Side-chain swaps in an antibody against a GmrSD domain protein

The target is a bacterial GmrSD restriction endonuclease domain-containing protein.

Target sequence: PLTKSMITWWAYNFKEQGLMSLETTIEIEHIYAKNRFDKEHSLSSREKVESLGNKAILEKRINIRASDYRFEDKKKYYNGYDTKRGHKDGTKVNELISIAAKQNDFNESDILARYNQIINSLVDFLRDNELLR

Starting antibody Fv (heavy chain H: and light chain L:, each numbered sequentially): VH: EVQLVESGGGLVQPGGSLRLSCAASGFILQFYIIHWVRQAPGKGLEWVASIFALLGITSYADSVKGRFTISADTSKNTAYLQMNSLRAEDTAVYYCARLALRFPGQRGSKRLDYWGQGTLVTVSS VL: DIQMTQSPSSLSASVGDRVTITCRASQSIDKYLAWYQQKPGSAPSLLIYSATTLESGVPSRFSGSRSGTDFTLTISSLQPEDFATYYCQQRKSLPRFTFGQGTKVEIK

Computed backbone of the complex, before any changes:
Amino acid sequence: PLTKSMITWWAYNFKEQGLMSLETTIEIEHIYAKNRFDKEHSLSSREKVESLGNKAILEKRINIRASDYRFEDKKKYYNGYDTKRGHKDGTKVNELISIAAKQNDFNESDILARYNQIINSLVDFLRDNELLR
Amino acid sequence: EVQLVESGGGLVQPGGSLRLSCAASGFILQFYIIHWVRQAPGKGLEWVASIFALLGITSYADSVKGRFTISADTSKNTAYLQMNSLRAEDTAVYYCARLALRFPGQRGSKRLDYWGQGTLVTVSS
Amino acid sequence: DIQMTQSPSSLSASVGDRVTITCRASQSIDKYLAWYQQKPGSAPSLLIYSATTLESGVPSRFSGSRSGTDFTLTISSLQPEDFATYYCQQRKSLPRFTFGQGTKVEIK
């Protein structure tokens, strides 16, 4: 509950993020998939999978398509793609579009950097508004 | 389009209670700091209370502390001001206002960028 | 609390006049001051924040300045729609911010 609220707050504070349709169901996306850790051991601990730095909001229909794939394969679903029957739209979550455009993988250093960005931003917001004691 | 709409004002006797509502549209209320500001007839503006609903953080002016409670219902995108033990000096138009959202690294953006139209509270025998 | 003292409390002016309103803080508030305009029967609307920055959509005839704890709102050429009450607001001590008592600008 607090985790989802915090990552939603972060997504809507990412510049130019539009208000999503009321009809859109939003789920928590694990950018580095849970199953990937079990197969690859490329994170220093399992706890990193559940970090705020690894969680984002994502439309349910796209979350289902992105499944538990590796990030390089998830990018297709974030960006949208063509099928034999037509085009499947990507996410409207601007942060995920930006990450997908900038990099081919999403690993521990990305998780840690994003975690720090989210926390520092919240702390700065609270401090700037005299809400931190 | 960003809008704030106050409701719940009216005539009440001293010692009475009243609950004001601030319905928000065009933005997600819990991500902003929401303020109640009042204006007595012919007088200036006075800050009353504030809430950051995401974290449940509230603050109150000394003149209302212990008598007023600010709260929010995030599922209804609405903030509330519960006013108890009302006094004649609480007579005012009550506005809700939104503190502009700051993204990380943006200094000096502590401004009330959208206000509702206000709701009149009259405390009189 | 930080007290904000506005002057004058009212003034009369004609269309085209240059109007100056001042606000003094009882202690340093850095640049954390905002100016609001309020027309009768309406909620206040933001004009200037951070002492000198115009809010989007505010005409360029409005300007703000600061000298220490003294802040000034200037309307370079008063227009008919500018007859209103103006408030300063300190923003250093949120959420416990305070407003000046207001300055009413009236038609001469």

Every structure and effect described here comes from a computer prediction, and none has been measured.

1. Q: Would binding be unaffected by serine in place of H:Ile28, phenylalanine in place of H:Leu55 and lysine in place of H:Leu99? In the parent, the best design so far, H:Ile28 rests against target Tyr12 and Leu19, H:Leu55 meets target Leu126, and H:Leu99 grazes target Asn129. A: No, predicted binding drops, and the parent stays. The variant has no reliable placement on the target, so its contacts are unknown. Lost hydrophobic surface at H:28, extra bulk at H:55 or a new charge at H:99 could each be responsible.

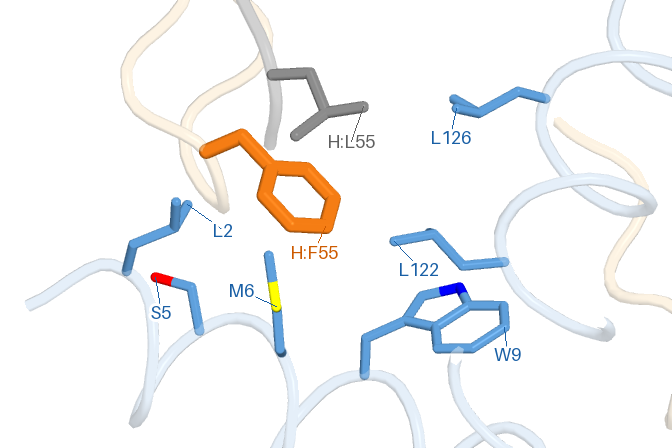
Phenylalanine in place of H:Leu55 near target Leu2, Leu122 and Leu126, with the old side chain gray, the new one orange and target residues blue. Each close-up shows one of several predicted models, with close polar atoms joined by dashes; a bond that most other predictions lack is treated as absent in the text.

2. Q: Do leucine in place of H:Phe103, glutamine in place of H:Pro104 and glycine in place of L:Ser93 hurt or help? The old residues touch target Asn13, Ser121 and, faintly, Glu130, respectively. A: Neither, by the prediction, so the parent stays. H:Leu103 has no lasting contact, H:Gln104 skims target Trp10, Asn13 and Phe14, and the L:Gly93 backbone hydrogen-bonds to target Glu130. The old contacts may be worth little, or gains may offset losses.

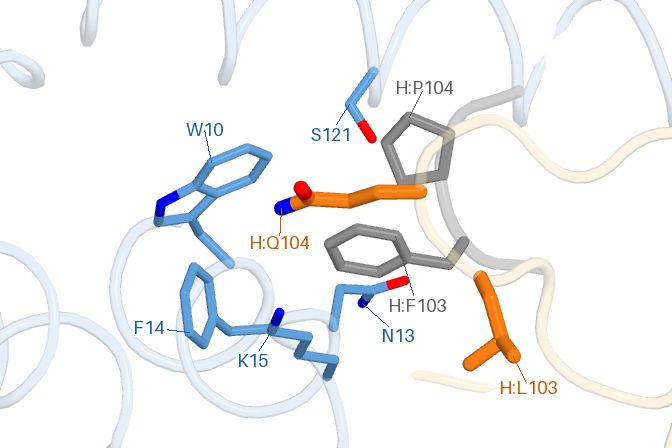
Leucine at H:103 and glutamine at H:104, with target Trp10, Asn13, Phe14 and Ser121.

3. Q: How would methionine in place of both H:Phe31 and H:Phe103 change engagement with the target? The first ring, in CDR-H1, lies against target Thr8, Trp9 and Tyr12, and the second, in CDR-H3, against Asn13. A: Modelled engagement is about the same, and the parent stays. H:Met31 keeps target Thr8 and Trp9 but not Tyr12, H:Met103 finds no steady partner, and H:Pro104 leaves target Ser121. Flexible, nonpolar methionine seems an adequate substitute at H:31, and the ring at H:103 again looks dispensable.

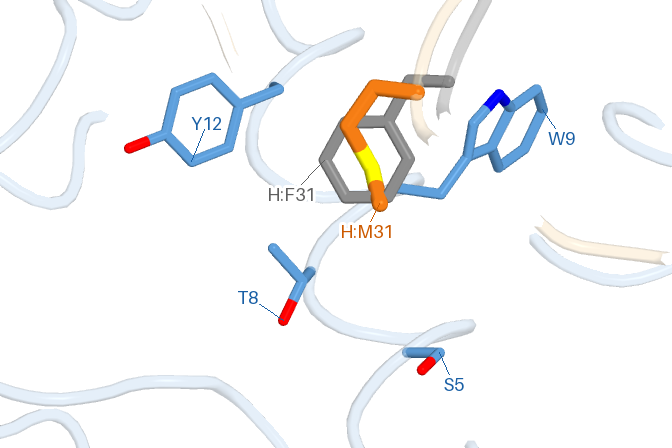
Methionine in place of H:Phe31 beside target Thr8, Trp9 and Tyr12.

4. Q: Is it true that proline in place of both H:Phe103 and H:Lys110, with threonine in place of L:Leu94, would leave binding unaffected? H:Phe103 touches target Asn13, H:Lys110 leans on target Asp128 and hydrogen-bonds to its backbone, and L:Leu94 meets target Asn129. A: No, binding is expected to fall, and the parent stays. No dependable bound arrangement emerges. Two new prolines may constrain CDR-H3 awkwardly, or the smaller, more polar threonine may cover target Asn129 poorly.

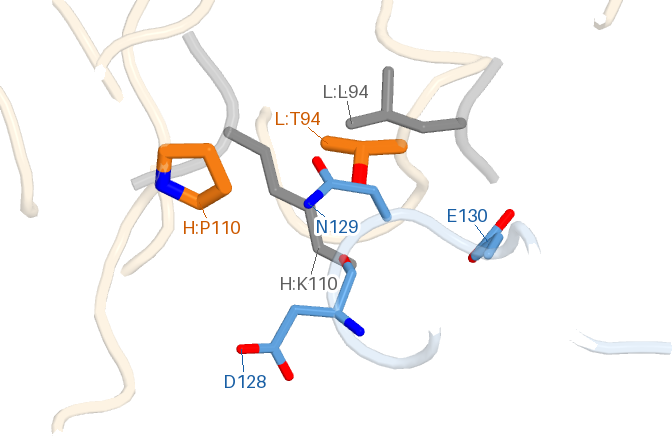
Proline at H:110 and threonine at L:94, with target Asp128, Asn129 and Glu130.

5. Q: Is binding helped or hurt by tryptophan in place of H:Phe31, isoleucine in place of H:Phe52 and phenylalanine in place of H:Leu55? H:Phe31 covers target Thr8, Trp9 and Tyr12. In CDR-H2, H:Phe52 meets target Phe125, Leu126 and Leu131, and H:Leu55 also meets Leu126. A: Predicted binding is badly hurt, and the parent stays. The complex is too uncertain to read contacts from. All three swaps stay hydrophobic, so shape probably matters here. Phenylalanine at H:55 has now appeared in two setbacks, though never alone.

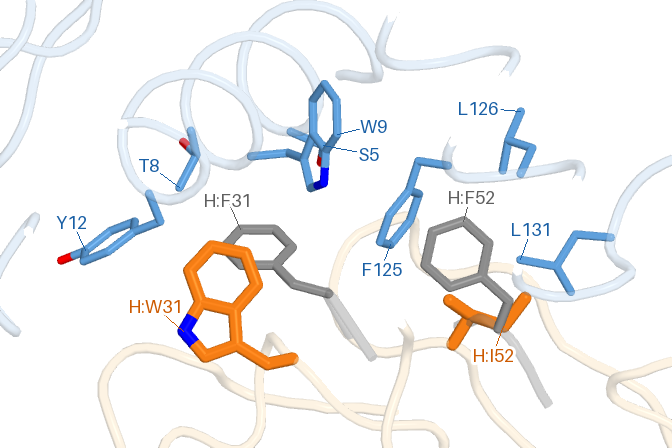
Tryptophan at H:31 and isoleucine at H:52, with target Trp9, Tyr12, Phe125 and Leu131.

6. Q: What happens to engagement with serine in place of H:Ala53, glutamine in place of H:Phe103 and proline in place of H:Lys110? H:Ala53 has no steady contact, H:Phe103 touches target Asn13, and H:Lys110 holds target Asp128. A: Engagement strengthens in the model, and this design becomes the parent. The antibody shifts on the target. H:Gln103 hydrogen-bonds to target Trp9 and lies against Phe125, H:Pro110 meets target Asn129, and H:Ser53 brushes target Ser5. H:Leu54 gains target Phe125 and a backbone hydrogen bond to Ser5, and H:Leu101 gains target Asn129. Meanwhile H:Ile33 gives up target Phe125 and Asn129, and H:Phe52 gives up Leu126. Glutamine plausibly suits this spot because it can both bond to one aromatic residue and rest against another, although no swap is isolated. Proline at H:110, also present in trial 4, is evidently tolerable in this company.

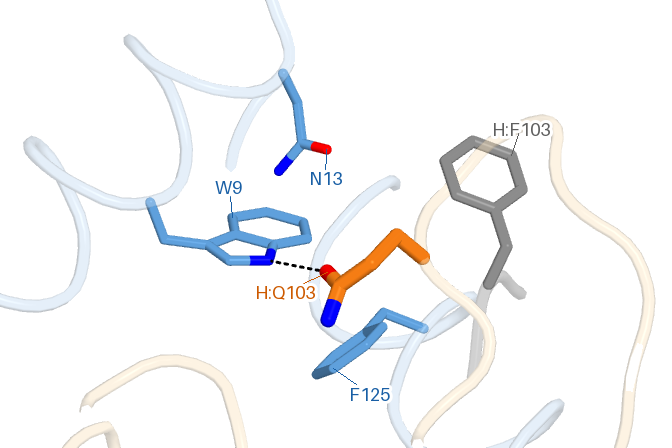
Glutamine in place of H:Phe103 with target Trp9, Asn13 and Phe125, the old binder laid onto the new pose.

7. Q: Would binding stay the same with valine in place of H:Leu55, leucine in place of H:Ile57 and phenylalanine in place of H:Leu99? Only H:Leu55 has a steady contact in this parent, with target Leu126. A: No, computed binding rises, and all three swaps carry forward. H:Val55 keeps target Leu126, H:Leu57 just reaches target Leu131, and H:Phe99 makes no steady target contact. The H:Leu54 hydrogen bond and the H:Pro110 contact both disappear. The contacts do not explain the gain well, but a compact valine may fit better beside the target helix.

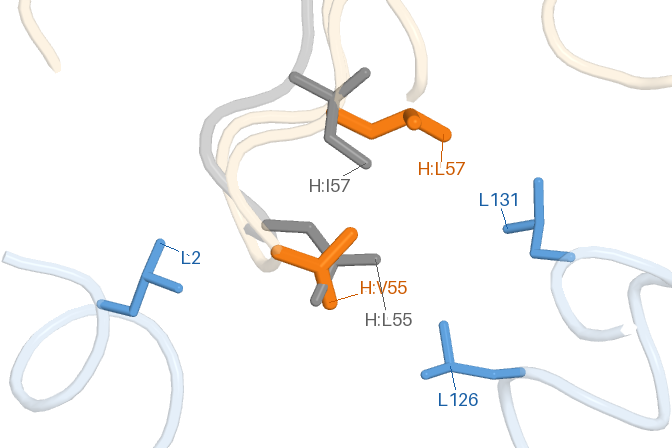
Valine at H:55 and leucine at H:57, with target Leu2, Leu126 and Leu131.

8. Q: Do leucine in place of H:Ile33, valine in place of H:Leu101 and lysine in place of L:Arg91 help or hurt? H:Ile33 touches target Leu131, H:Leu101 spans target Phe125, Asn129 and Leu131, and L:Arg91 grazes target Glu130. A: They hurt predicted binding severely, and the parent stays. H:Leu33 keeps target Leu131, but H:Val101 loses it and L:Lys91 loses Glu130. A new hydrogen bond from H:Gln30 to target Ser5 does not compensate. Valine may be too short to bridge the target's helix and the loop after it, though the other swaps could share the blame.

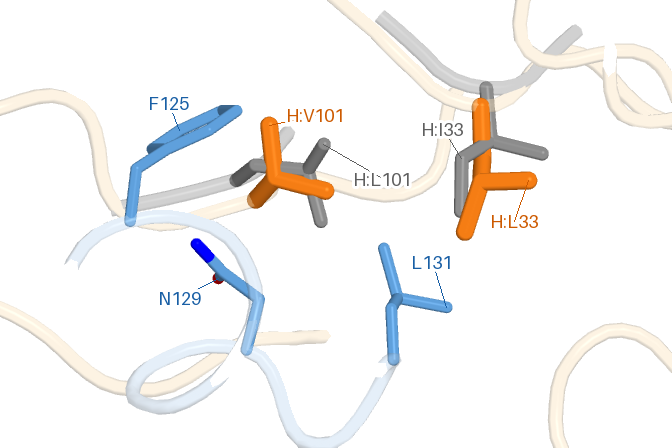
Valine at H:101 and leucine at H:33, with target Phe125, Asn129 and Leu131.

9. Q: How would serine in place of H:Gln30 and isoleucine in place of L:Arg96 alter engagement? H:Gln30 skims target Ser5 and Thr8, while L:Arg96 has no steady target contact. A: Predicted engagement strengthens, making this the new parent. H:Ser30 brushes only target Ser5, and L:Ile96 has no steady contact either. The contacts offer no explanation, so any benefit may come indirectly, through the shape of the antibody's loops.

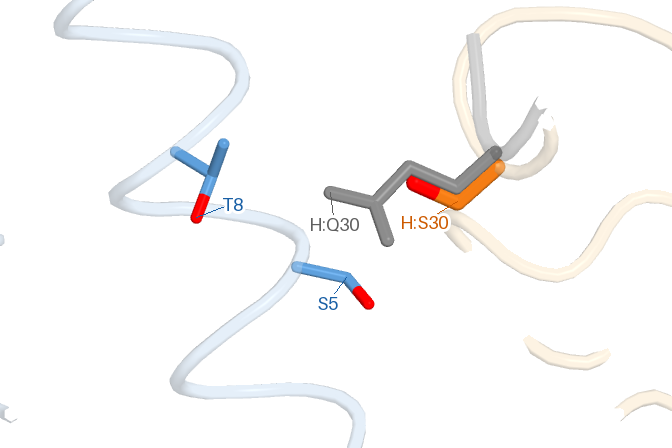
Serine in place of H:Gln30 near target Ser5 and Thr8.

10. Q: Is binding indifferent to leucine in place of H:Val55, leucine in place of H:Ala100 and phenylalanine in place of H:Gln103? H:Val55 meets target Leu126, H:Ala100 has no steady contact, and H:Gln103 bonds to target Trp9 and touches Phe125. A: No, modelled binding drops sharply, and the parent stays. H:Leu55 keeps its contact and H:Leu100 makes none. H:Phe103 touches target Trp9 without the hydrogen bond and loses Phe125. H:Pro104 loses both of those aromatic residues, and H:Phe52 loses target Phe125. In exchange, H:Arg102 bonds to the backbone of target Asp128 and H:Pro110 regains Asn129. Extra bulk at H:100 or H:103 probably pushes CDR-H3 away from the aromatic patch.

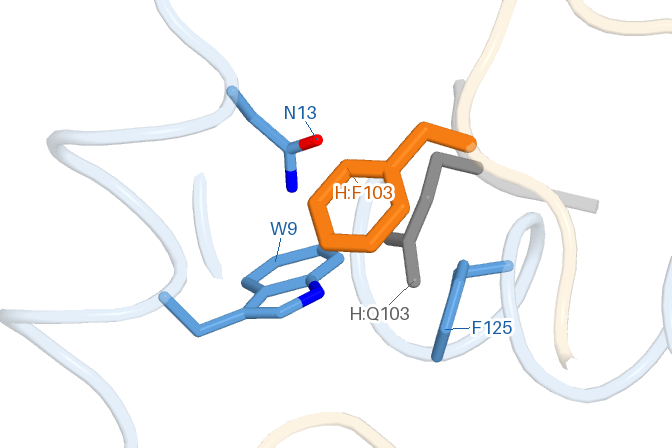
Phenylalanine in place of H:Gln103 with target Trp9, Asn13 and Phe125.

11. Q: Would isoleucine in place of H:Thr58 and glutamine in place of L:Ser93 hurt or help? Neither old residue steadily touches the target. A: Computed binding hardly moves, and the parent stays. The new side chains make no steady contact either, which is probably why their chemistry matters so little.

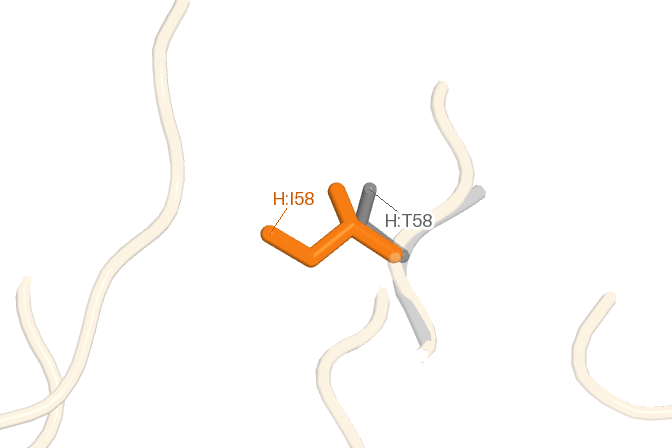
Isoleucine in place of H:Thr58, with no target residue close enough to draw.

12. Q: How does engagement respond to lysine in place of H:Arg102, together with glutamine in place of L:Ser93? H:Arg102 hydrogen-bonds through its backbone to target Asn129, and L:Ser93 has no steady contact. A: Predicted engagement is essentially unchanged, and the parent stays. H:Lys102 makes the same bond, and L:Gln93 still has no partner. Lysine preserves both the backbone and the positive charge, which likely accounts for the tolerance.

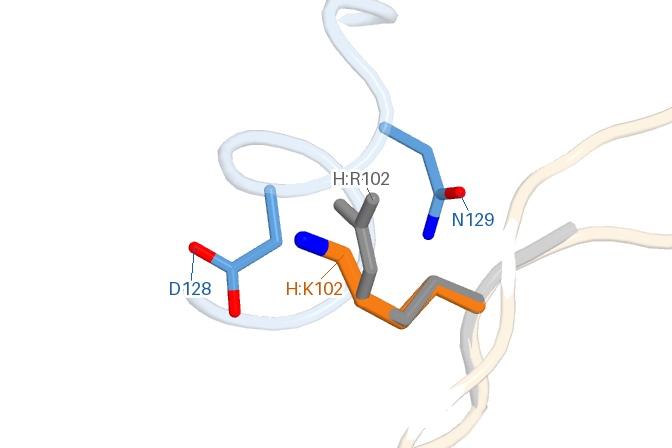
Lysine in place of H:Arg102 beside target Asp128 and Asn129.

13. Q: Is it true that isoleucine in place of H:Leu101 and tryptophan in place of L:Tyr32 would leave binding unaffected? H:Leu101 touches target Phe125, Asn129 and Leu131, and L:Tyr32, in CDR-L1, rests against target Glu130 and hydrogen-bonds to it. A: No, expected binding falls steeply, and the parent stays. H:Ile101 loses target Leu131, just as valine did. Both branch next to the backbone, so leucine's shape may matter more than its size. L:Trp32 still touches target Glu130 but, lacking the tyrosine hydroxyl, no longer bonds to it. Either loss could be decisive.

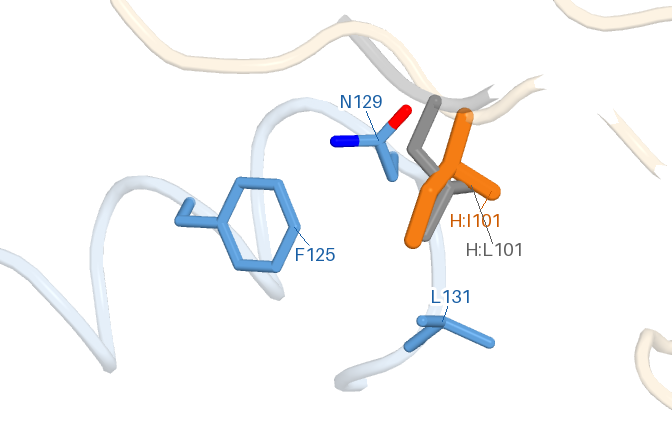
Isoleucine in place of H:Leu101 with target Phe125, Asn129 and Leu131.

14. Q: Do threonine in place of H:Val55, arginine in place of H:Ala100 and proline in place of H:Gln103 hurt or help? H:Val55 meets target Leu126, H:Ala100 has no steady contact, and H:Gln103 engages target Trp9 and Phe125. A: They hurt greatly in the prediction, and the parent stays. H:Thr55 keeps target Leu126, and H:Arg100 finds no partner. H:Pro103 loses the Trp9 bond and only grazes target Phe125, while H:Arg102 bonds to the backbone of target Asp128. As in trial 10, enlarging H:100 and removing the glutamine may rearrange CDR-H3. A hydroxyl beside the nonpolar target Leu126 could add to the cost.

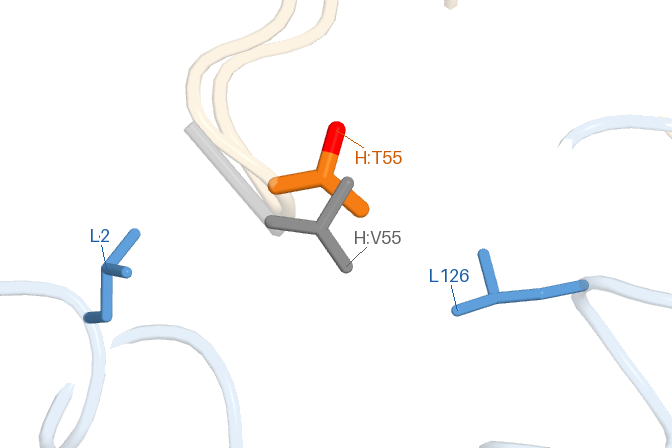
Threonine in place of H:Val55 near target Leu2 and Leu126.

The best design overall comes from trial 9, and it is predicted to bind far better than the start. It carries H:Ser30, H:Ser53, H:Val55, H:Leu57, H:Phe99, H:Gln103, H:Pro110 and L:Ile96.

Final sequence: VH: EVQLVESGGGLVQPGGSLRLSCAASGFILSFYIIHWVRQAPGKGLEWVASIFSLVGLTSYADSVKGRFTISADTSKNTAYLQMNSLRAEDTAVYYCARFALRQPGQRGSPRLDYWGQGTLVTVSS VL: DIQMTQSPSSLSASVGDRVTITCRASQSIDKYLAWYQQKPGSAPSLLIYSATTLESGVPSRFSGSRSGTDFTLTISSLQPEDFATYYCQQRKSLPIFTFGQGTKVEIK

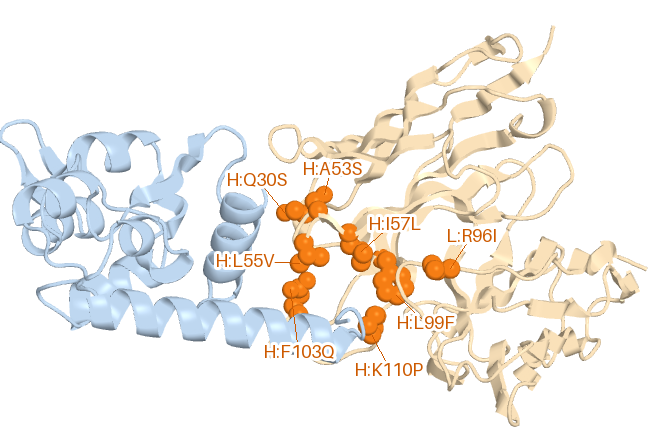
The whole final complex, with the target pale blue, the binder pale orange and side chains that differ from the start as orange spheres.

What does this target want? The predictions favor hydrophobic cover for two helical stretches and the adjoining loops. On the first stretch, H:Phe31 covers target Thr8, Trp9 and Tyr12, while H:Ile28 spans Tyr12 and Leu19. H:Leu54 and H:Pro104 bridge target Trp9 and Phe125. On the second, H:Val55 meets target Leu126, and H:Ile33, H:Phe52 and H:Leu101 gather around Leu131, the latter two also reaching Phe125.

The favored design adds a few hydrogen bonds: glutamine at H:103 to target Trp9, tyrosine at L:32 to Glu130, and the H:102 backbone to Asn129. Lysine serves as well as arginine at H:102, and H:58 and L:93 tolerate the swaps tried.

The predictions argue against valine or isoleucine at H:101, phenylalanine at H:55, large residues at H:100, and giving up H:Gln103, H:Phe52 or L:Tyr32. Each of these came with other swaps, so the individual costs remain inferences.